# Variants of a minibinder against a family 25 glycosyltransferase

The starting design was a helical minibinder of 67 residues, modelled with its third and fourth helices against a glycosyltransferase family 25 protein from Enterobacterales. Every structure and binding outcome described here was computed rather than measured.

Target sequence: MKIFVINLARSTERRASIEHQLKQFNLDYEIFEAVDGAQLSYAEIMRDTKPLNYAISCGEIGCALSHIGIYKKIVAQNIPEALILEDDALITSQTADTLTWLSSLNISKPTVTLLTETTHYISKKLHVTNDDSHSVCSVLEAACSHGYVVNYEAAKQLIDFLYPVWMVADKWQALREYSVCDVVAVIPPVITKTQHADKSTIGNNDAPAKWMEQKKDFMWSEIKKHRPFKVKLKRFLWASFVYPFLKISK

Starting binder sequence: MDFEEYKKLKTPEEQKKFYKKYKKELEKDPGLYTKIIASLRMKVKESDDPEGYRKLLKIVFKRFKSL

This is the structural model for those sequences.
């Protein structure tokens, strides 16, 4: 399975950490140079984002463009499926075994498979390892993009849906709601975060956090108003006739 | 000053005058400021003569980003 690692050129410690881990498990990888959101010009932001854009901060835009850049590479190079890692990921031998297992499933539908923890998932097991140690389940809610597998068909759909940027990179619930692709997860998760993630997630914008929150709330409100009727109907039918009958874990 | 009043403005010159008049108030109202940004971006895409909207958007967005 192809492995991409998203890394900012200046983040040499984070690169060394993830490269050491991948080499320890004999996993071949390609470094994808992350889009540095802080270096985006006005012209680039206007070209690469939608007017109704929930991913307002430079960091969010850079992150979204980095993931989209990999999806474009997957399609351009006809890559059947790929693991996408952020440079703050922590992997194990279970990660390597899981990639071999996932490849053996030959999933042809447009699918994103999270290897990181979820907030909520559907308890029904879609696939199970021979030793019952791991399963694949449908995701209801999750909020991380530091380790996931995407197949070719999903990459095609994700480019069309996510570019120009209008959502944060880890808006997995929207993919289900807009019928973009299946979103599933490996249970239990086999990728976690390093201590470097804590440094990365501490935003430069803490001081004006309320002002940023108000910007995002208004943008999300406008996005919700412009949802296609089919999406509004699907959300209503899901909430009324599907969600109440699901067996949900976590 | 509200978004309904802003929407009635038909030209980039009128919108520039509105922005200059209410700049301080807009900087205290992130919601309205965000709506104006989104509106200007739509005008740039939709207008037959977008150059006035592009120039105004650049000024307005630069300040919006710094807040």
């Amino acid at each position: 399975m192809k492995i991409f690692v998203i890394n900012l050129a200046r983040s040499t410690e984070r690169r060394a950490s993830i490269e050491h881990q991948l080499k320890q498990f004999n996993l071949d990888y390609e470094i994808f140079e992350a889009v540095d959101g802080a270096q985006l010009s006005y012209a680039e932001i206007m070209r690469d984002t939608k007017p109704l854009n929930y991913a307002i901060s430079c960091g969010e835009i850079g992150c979204a463009l980095s993931h989209i850049g990999i999806y474009k590479k997957i399609v351009a190079q006809n890559i059947p499926e790929a693991l996408i890692l952020e440079d703050d990921a922590l992997i194990t031998s279970q990660t390597a075994d899981t990639l071999t297992w996932l490849s053996s499933l030959n999933i042809s539908k447009p699918t994103v498979t999270l290897l990181t923890e979820t907030t909520h998932y559907i308890s029904k097991k879609l696939h199970v390892t021979n030793d019952d140690s791991h399963s694949v389940c449908s995701v209801l809610e999750a909020a991380c993009s530091h380790g996931y597998v995407v197949n070719y068909e999903a990459a095609k759909q994700l480019i069309d849906f996510l570019y120009p940027v209008w959502m944060v990179a880890d808006k997995w619930q929207a993919l289900r709601e807009y019928s973009v692709c299946d979103v599933v997860a490996v249970i239990p998760p086999v990728i976690t975060k390093t201590q470097h993630a804590d440094k990365s997630t501490i935003g430069n914008n803490d001081a004006p956090a309320k002002w940023m929150e108000q910007k995002k709330d208004f943008m999300w409100s406008e996005i919700k108003k412009h949802r296609p009727f089919k999406v509004k109907l699907k959300r209503f039918l899901w909430a009324s006739f599907v969600y109440p009958f699901l067996k949900i874990s976590k | 000053m509200d978004f309904e009043e802003y929407k009635k403005l038909k030209t980039p010159e009128e919108q520039k005058k509105f922005y200059k008049k209410y700049k301080k108030e807009l900087e205290k109202d992130p919601g309205l400021y965000t709506k104006i940004i989104a509106s200007l971006r739509m005008k740039v895409k939709e207008s037959d003569d977008p150059e006035g909207y592009r120039k105004l958007l650049k000024i307005v967005f630069k300040r919006f980003k710094s807040l």

The binder spanned two patches of the target. At one, binder residues Arg41, Met42, Leu57, Lys58 and Phe61 met a target helix bearing Tyr42, Ile45 and Met46, and the following loop around Pro51. At the other, binder residues Pro30, Thr34, Lys35, Phe64 and Leu67 lay along a helical stretch presenting the target's Trp211, Gln214, Lys215, Phe218 and Met219. Each variant carried a single binder mutation made on the running best, initially the starting design.

## 1. Leu67Glu

Leu67, in the binder's C-terminal tail, rested against target Trp211 and was changed to glutamate. The takeaway for Leu67Glu was that predicted binding deteriorated sharply.

Glu67 found no lasting partner, and the backbone hydrogen bond from binder Phe64 to target Lys215 disappeared. A charged side chain probably suited the broad tryptophan ring less well than leucine did, unsettling the nearby end of helix 4.

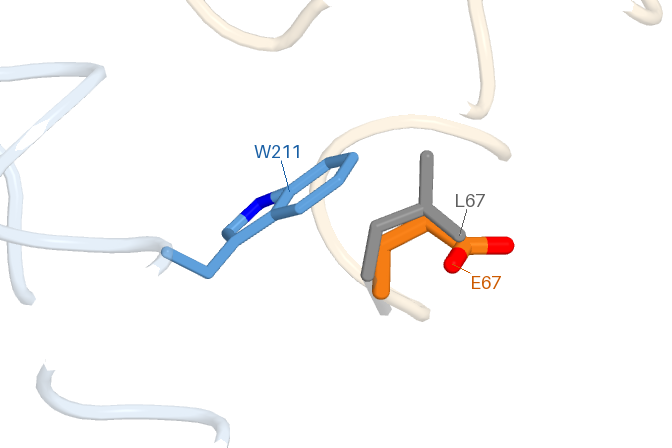
Leu67Glu beside target Trp211, with the old side chain in gray, the new one in orange and the target in blue. Here and below, any dashes link polar atoms that lie close in one sampled model; some don't hold up in repeat predictions, and the text doesn't count them.

## 2. Pro30Phe

Pro30 in binder helix 3, which touched target Trp211 and Gln214, became phenylalanine. The Pro30Phe form was predicted to grip the target far less tightly.

The binder could no longer be placed reliably, so no new contacts could be assigned. The larger ring may not have fitted, or proline's rigid backbone may have helped shape this part of the helix.

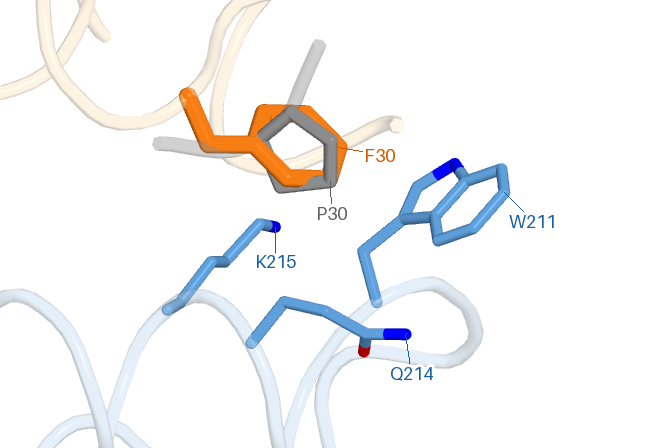
Pro30Phe with target Trp211, Gln214 and Lys215.

## 3. Arg41Tyr

Arg41 in binder helix 3 lay against target Met46 and Pro51, and hydrogen-bonded to the Thr49 side chain and the backbone of Thr49 and Lys50. With tyrosine in its place, the variant's modelled binding fell far below that of the running best.

No dependable binding arrangement emerged. Arginine can donate hydrogen bonds in several directions from the end of a flexible chain, which a stiff ring bearing a hydroxyl probably could not reproduce.

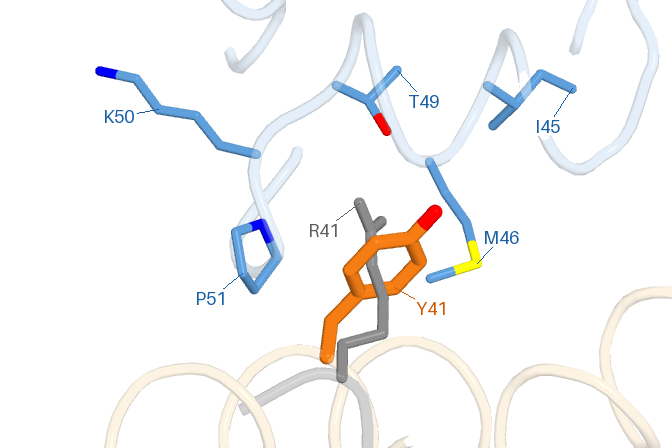
Arg41Tyr with target Ile45, Met46, Thr49, Lys50 and Pro51.

## 4. Arg41Glu

The same binder arginine, bonded to the target loop at Thr49 and Lys50, was next replaced by glutamate. By prediction, Arg41Glu left the binder holding the target much less tightly.

Its position on the target was again uncertain. Glutamate is shorter than arginine and accepts hydrogen bonds, so it would be a poor partner for backbone carbonyl oxygens, which are also acceptors.

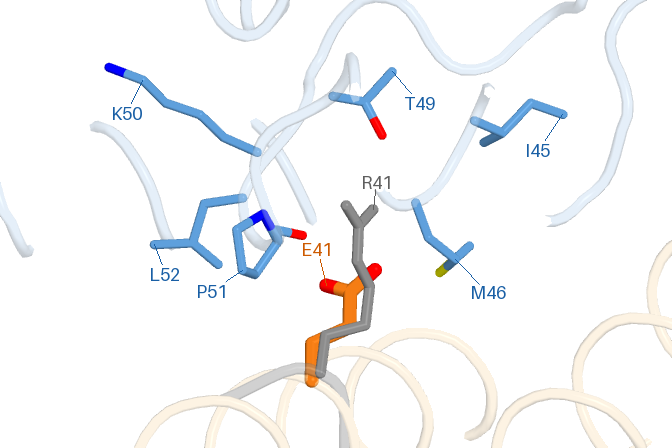
Arg41Glu laid onto the earlier design's pose, with target Met46, Thr49, Lys50, Pro51 and Leu52.

## 5. Lys58Thr

Lys58 in binder helix 4 leaned on target Tyr42 and hydrogen-bonded to it through its own backbone. When it became threonine, the takeaway was that computed binding deteriorated.

Thr58 still touched Tyr42 and formed a hydrogen bond to it, so the contacts did not readily explain the decline. Possibly lysine's long chain covered the ring better, or the branched threonine sat less comfortably in a helix.

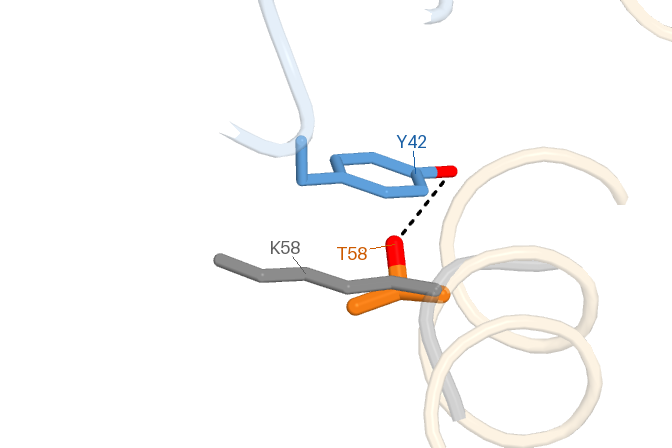
Lys58Thr beside target Tyr42.

## 6. Phe64Tyr

Phe64 in binder helix 4 lay along target Lys215 and made a backbone hydrogen bond to it. Mutation to tyrosine added a hydroxyl to the ring. The Phe64Tyr form was predicted to grip the target more tightly, and it became the running best.

Tyr64 kept those interactions and also reached target Trp211, while binder Thr34 lost touch with target Met219. A polar tip may have suited this position near lysine and tryptophan, although the added contact was not necessarily the cause of the gain.

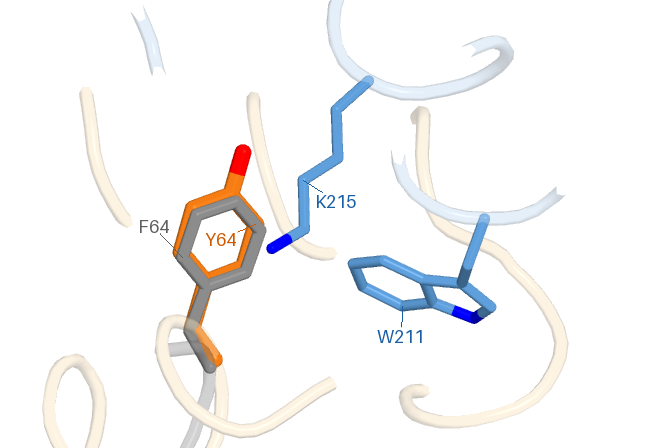
Phe64Tyr with target Trp211 and Lys215.

## 7. Arg41Tyr with Tyr64 in place

In the new running best, binder Arg41 retained its contacts with target Met46, Thr49, Lys50 and Pro51, and also hydrogen-bonded to the Met46 backbone. Tyrosine was substituted here again. The Arg41Tyr variant's predicted binding underperformed the running best by a wide margin.

As before, the complex had no trustworthy arrangement. Tyr64, over at the other patch, apparently could not compensate for losing arginine's hydrogen bonds.

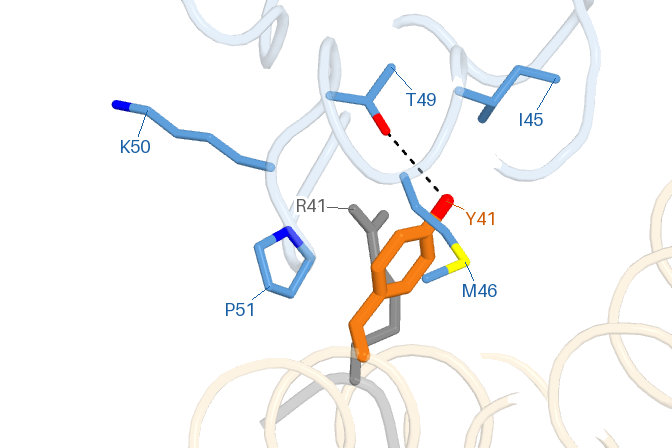
Arg41Tyr among target Ile45, Met46, Thr49, Lys50 and Pro51.

## 8. Arg41Pro

Proline then took the place of binder Arg41, which bridged target Met46 and the adjoining loop. Arg41Pro was expected to leave the binder attached far less tightly.

The modelling did not settle on a convincing complex. Proline has neither arginine's reach nor its hydrogen-bond donors, and in the middle of helix 3 it may also have distorted the binder's backbone.

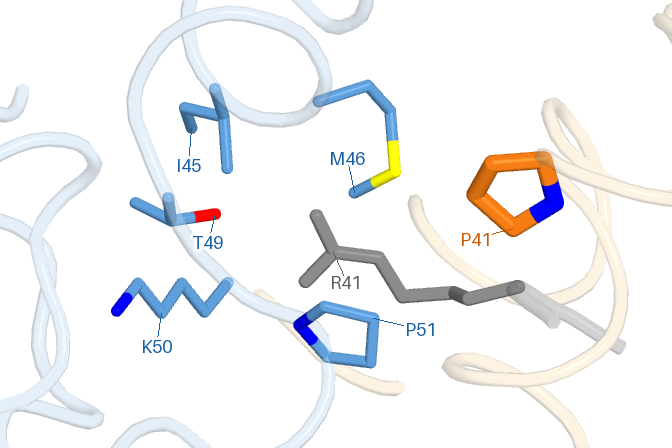
Arg41Pro with target Ile45, Met46, Thr49, Lys50 and Pro51.

## 9. Ala38Glu

Ala38 in binder helix 3 only grazed target Pro51 and Leu52 before it was changed to glutamate. The takeaway for Ala38Glu was a steep deterioration in predicted binding.

Glu38 pressed against Leu52, and binder Thr34 regained target Met219. However, binder Met42 parted from target Pro51, and binder Lys58 lost its backbone hydrogen bond to target Tyr42. A larger, charged group beside nonpolar loop residues probably paid a price for shedding water and displaced its neighbours.

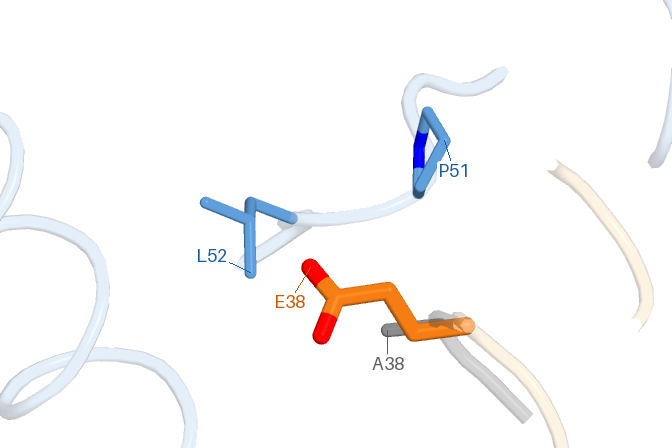
Ala38Glu beside target Pro51 and Leu52.

## 10. Leu67Asn

The binder's terminal Leu67, still against target Trp211, became asparagine, which is similar in size but polar. The Leu67Asn form gripped the target less tightly in the prediction.

Asn67 left Trp211 and merely brushed target Lys215. This suggested that leucine's nonpolar surface had helped hold the tail on the tryptophan, whereas an amide was more readily accommodated in water.

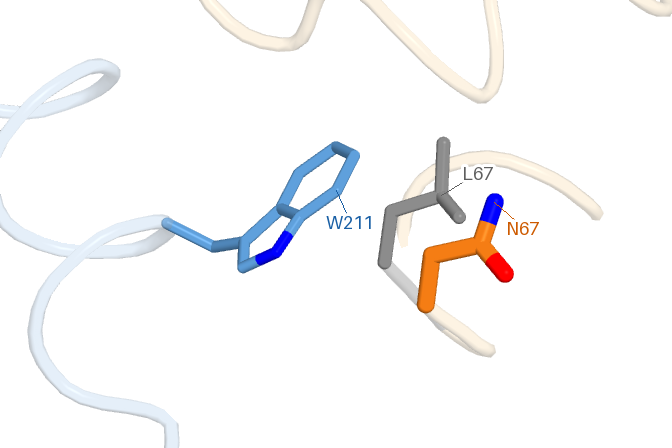
Leu67Asn with target Trp211.

## 11. Leu67Glu with Tyr64 in place

Binder Leu67, the tail's contact with target Trp211, was again replaced by glutamate. This variant's computed binding greatly underperformed the running best.

Glu67 stayed against Trp211 this time, but the backbone hydrogen bonds from binder Lys58 to target Tyr42 and from binder Tyr64 to target Lys215 were lost. Proximity to the ring was evidently insufficient. Taken together, the variants at this position suggested that polarity was unfavourable and negative charge more so.

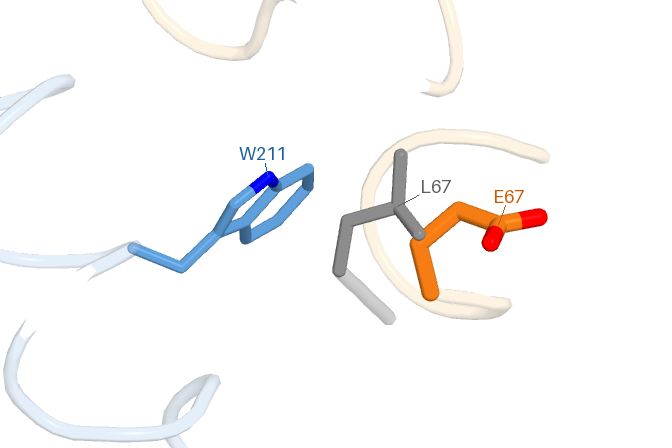
Leu67Glu next to target Trp211.

## 12. Thr34Tyr

Thr34 in binder helix 3, which touched target Phe218 in the running best, was enlarged to tyrosine. According to the prediction, Thr34Tyr left the binder holding the target far less tightly.

Tyr34 contacted target Pro51, Leu52, Phe218 and Met219, and hydrogen-bonded to the Pro51 backbone. Target Tyr42 gained contact with binder Leu57 but lost its bond to the backbone of binder Lys58. The richer contacts did not explain the result. Perhaps satisfying the hydroxyl drew the ring toward the loop and strained the overall fit.

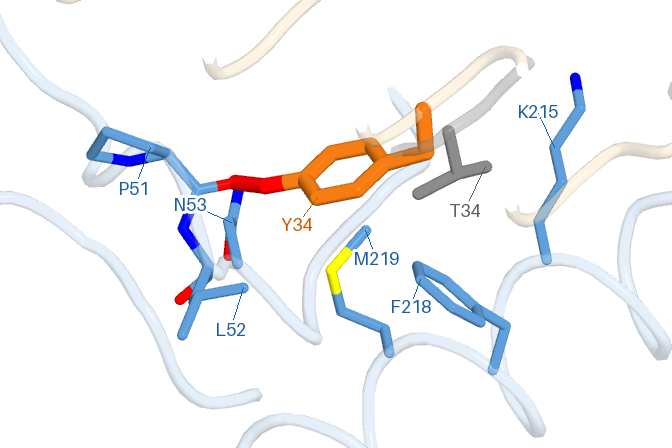
Thr34Tyr with target Pro51, Leu52, Asn53, Lys215, Phe218 and Met219.

## 13. Thr34Phe

Binder Thr34, beside target Phe218, was next changed to phenylalanine. The takeaway for Thr34Phe was that predicted binding improved, and the mutation joined Phe64Tyr in the running best.

Phe34 nestled among target Ile56, Lys215, Phe218 and Met219. Binder Phe3 reached target Phe218, and binder Tyr64 gained a hydrogen bond to target Lys215. In exchange, binder Pro30 left target Gln214, and the hydrogen bonds from binder Arg41 to target Met46 and from binder Lys58 to target Tyr42 disappeared.

The ring probably filled a largely hydrophobic hollow that threonine was too small to occupy. Tyrosine differs only by its hydroxyl, so that polar group was the likely obstacle in the previous variant.

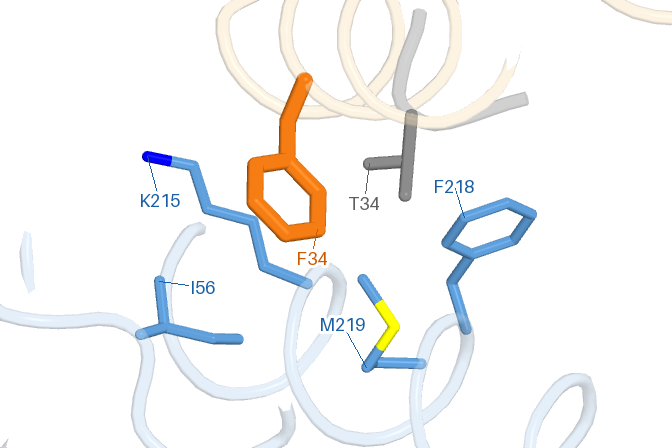
Thr34Phe with target Ile56, Lys215, Phe218 and Met219.

## 14. Phe34Asp

The binder's new Phe34, surrounded by target Ile56, Lys215, Phe218 and Met219, became aspartate. The Phe34Asp form was modelled as gripping the target much less tightly.

No reliable placement was found. Aspartate probably left the hollow unfilled while bringing charge into nonpolar surroundings, a cost that nearby Lys215 apparently could not offset.

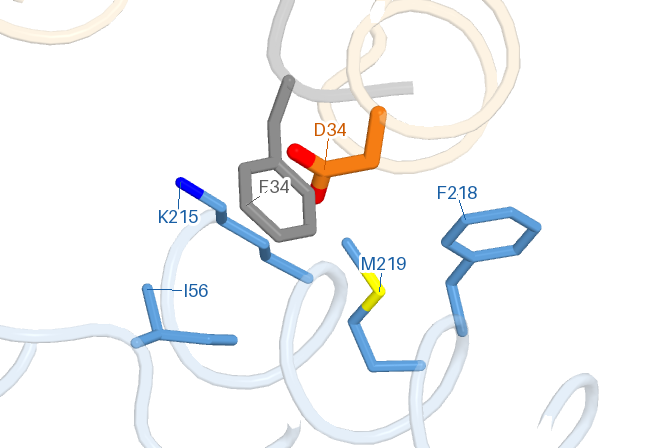
Phe34Asp with target Ile56, Lys215, Phe218 and Met219.

## 15. Gly31Val

Gly31 in binder helix 3 had only glancing contact with target Trp211 and Lys215, and was mutated to valine. The Gly31Val variant's predicted binding outperformed the running best, so Val31 was carried forward with Phe34 and Tyr64.

Val31 sat against target Trp211 and Gln214. Its compact nonpolar side chain probably filled space that glycine had left open, and replacing a flexible glycine may also have steadied the helix.

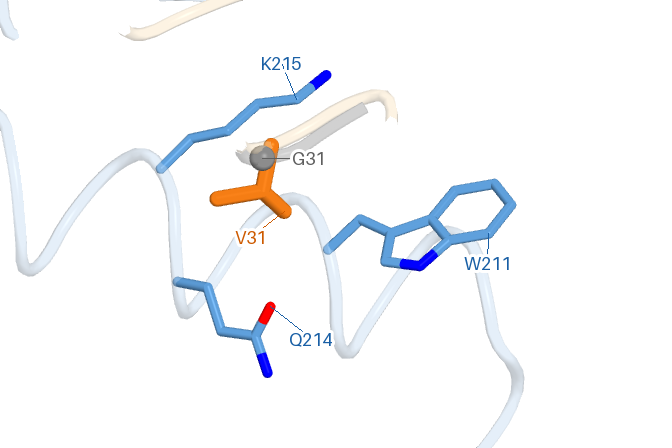
Gly31Val with target Trp211, Gln214 and Lys215.

## 16. Arg41Gln

Binder Arg41, still lying on target Met46 and Pro51 and bonded to Thr49 and Lys50, was changed to glutamine. Arg41Gln was predicted to leave the binder far more weakly bound.

Even with the gains at the other patch, the binder's placement became uncertain. Glutamine can donate hydrogen bonds, but it is shorter and uncharged, which suggested that the loop favoured arginine's particular reach, geometry or charge.

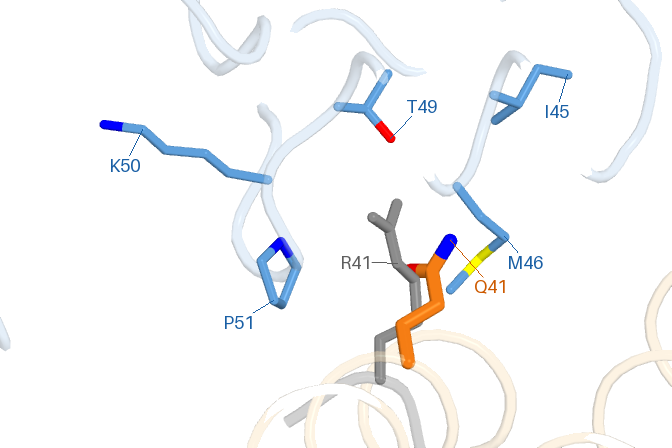
Arg41Gln with target Ile45, Met46, Thr49, Lys50 and Pro51.

## 17. Tyr64Gln

By this stage, Tyr64 in binder helix 4 engaged the target only by hydrogen bonding to Lys215. On its mutation to glutamine, the takeaway was that predicted binding held roughly steady. The running best kept tyrosine.

Gln64 had no persistent contact with the target, so neither the ring nor its hydrogen bond seemed essential in this background. Phe34 and Val31 may by then have secured that patch well enough.

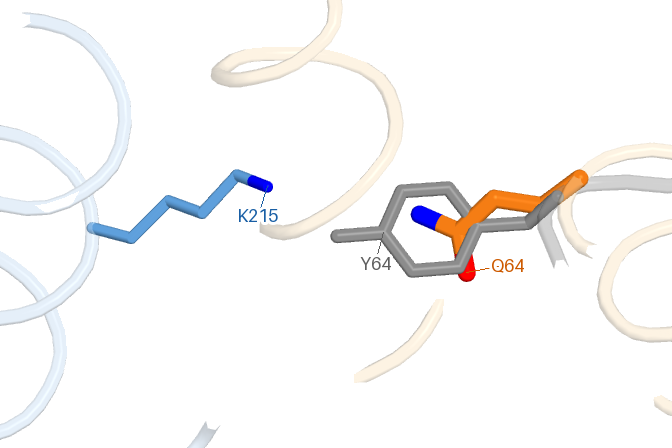
Tyr64Gln beside target Lys215.

## The final design and what the target favoured

The best design overall combined Gly31Val, Thr34Phe and Phe64Tyr. Its predicted binding was far better than that of the starting design, and its interface was modelled with confidence.

Final binder sequence: MDFEEYKKLKTPEEQKKFYKKYKKELEKDPVLYFKIIASLRMKVKESDDPEGYRKLLKIVFKRYKSL

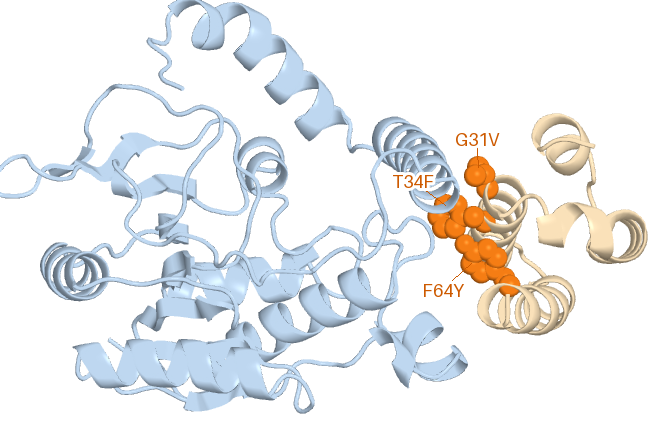
The whole final complex, with the target in pale blue, the binder in pale orange and the side chains that differ from the start as orange spheres.

The predictions favoured a binder anchored through helix 3, with arginine at position 41 to hydrogen-bond to the target's Thr49 and Lys50, and phenylalanine at 34 to sit among its Ile56, Phe218 and Met219. Beside target Trp211, they favoured compact nonpolar residues, proline at 30 and valine at 31.

Elsewhere on the binder, lysine was preferred to threonine at 58. Tyrosine improved on phenylalanine at 64, though glutamine later did about as well. Leucine was the best residue tried at 67, although it was not among the final contacts. Binder Phe61 covered target Tyr42, Ile45 and Met46, binder Met42 and Lys45 met target Pro51, and binder Phe3 and Lys35 touched target Phe218, but these positions were never varied.

The predictions argued against replacing the binder's Arg41, putting a bulky ring at 30, using tyrosine or aspartate at 34, introducing glutamate at 38, or making 67 polar. Overall, they favoured matching nonpolar side chains to the target's nonpolar surfaces while preserving arginine's hydrogen bonds to the loop.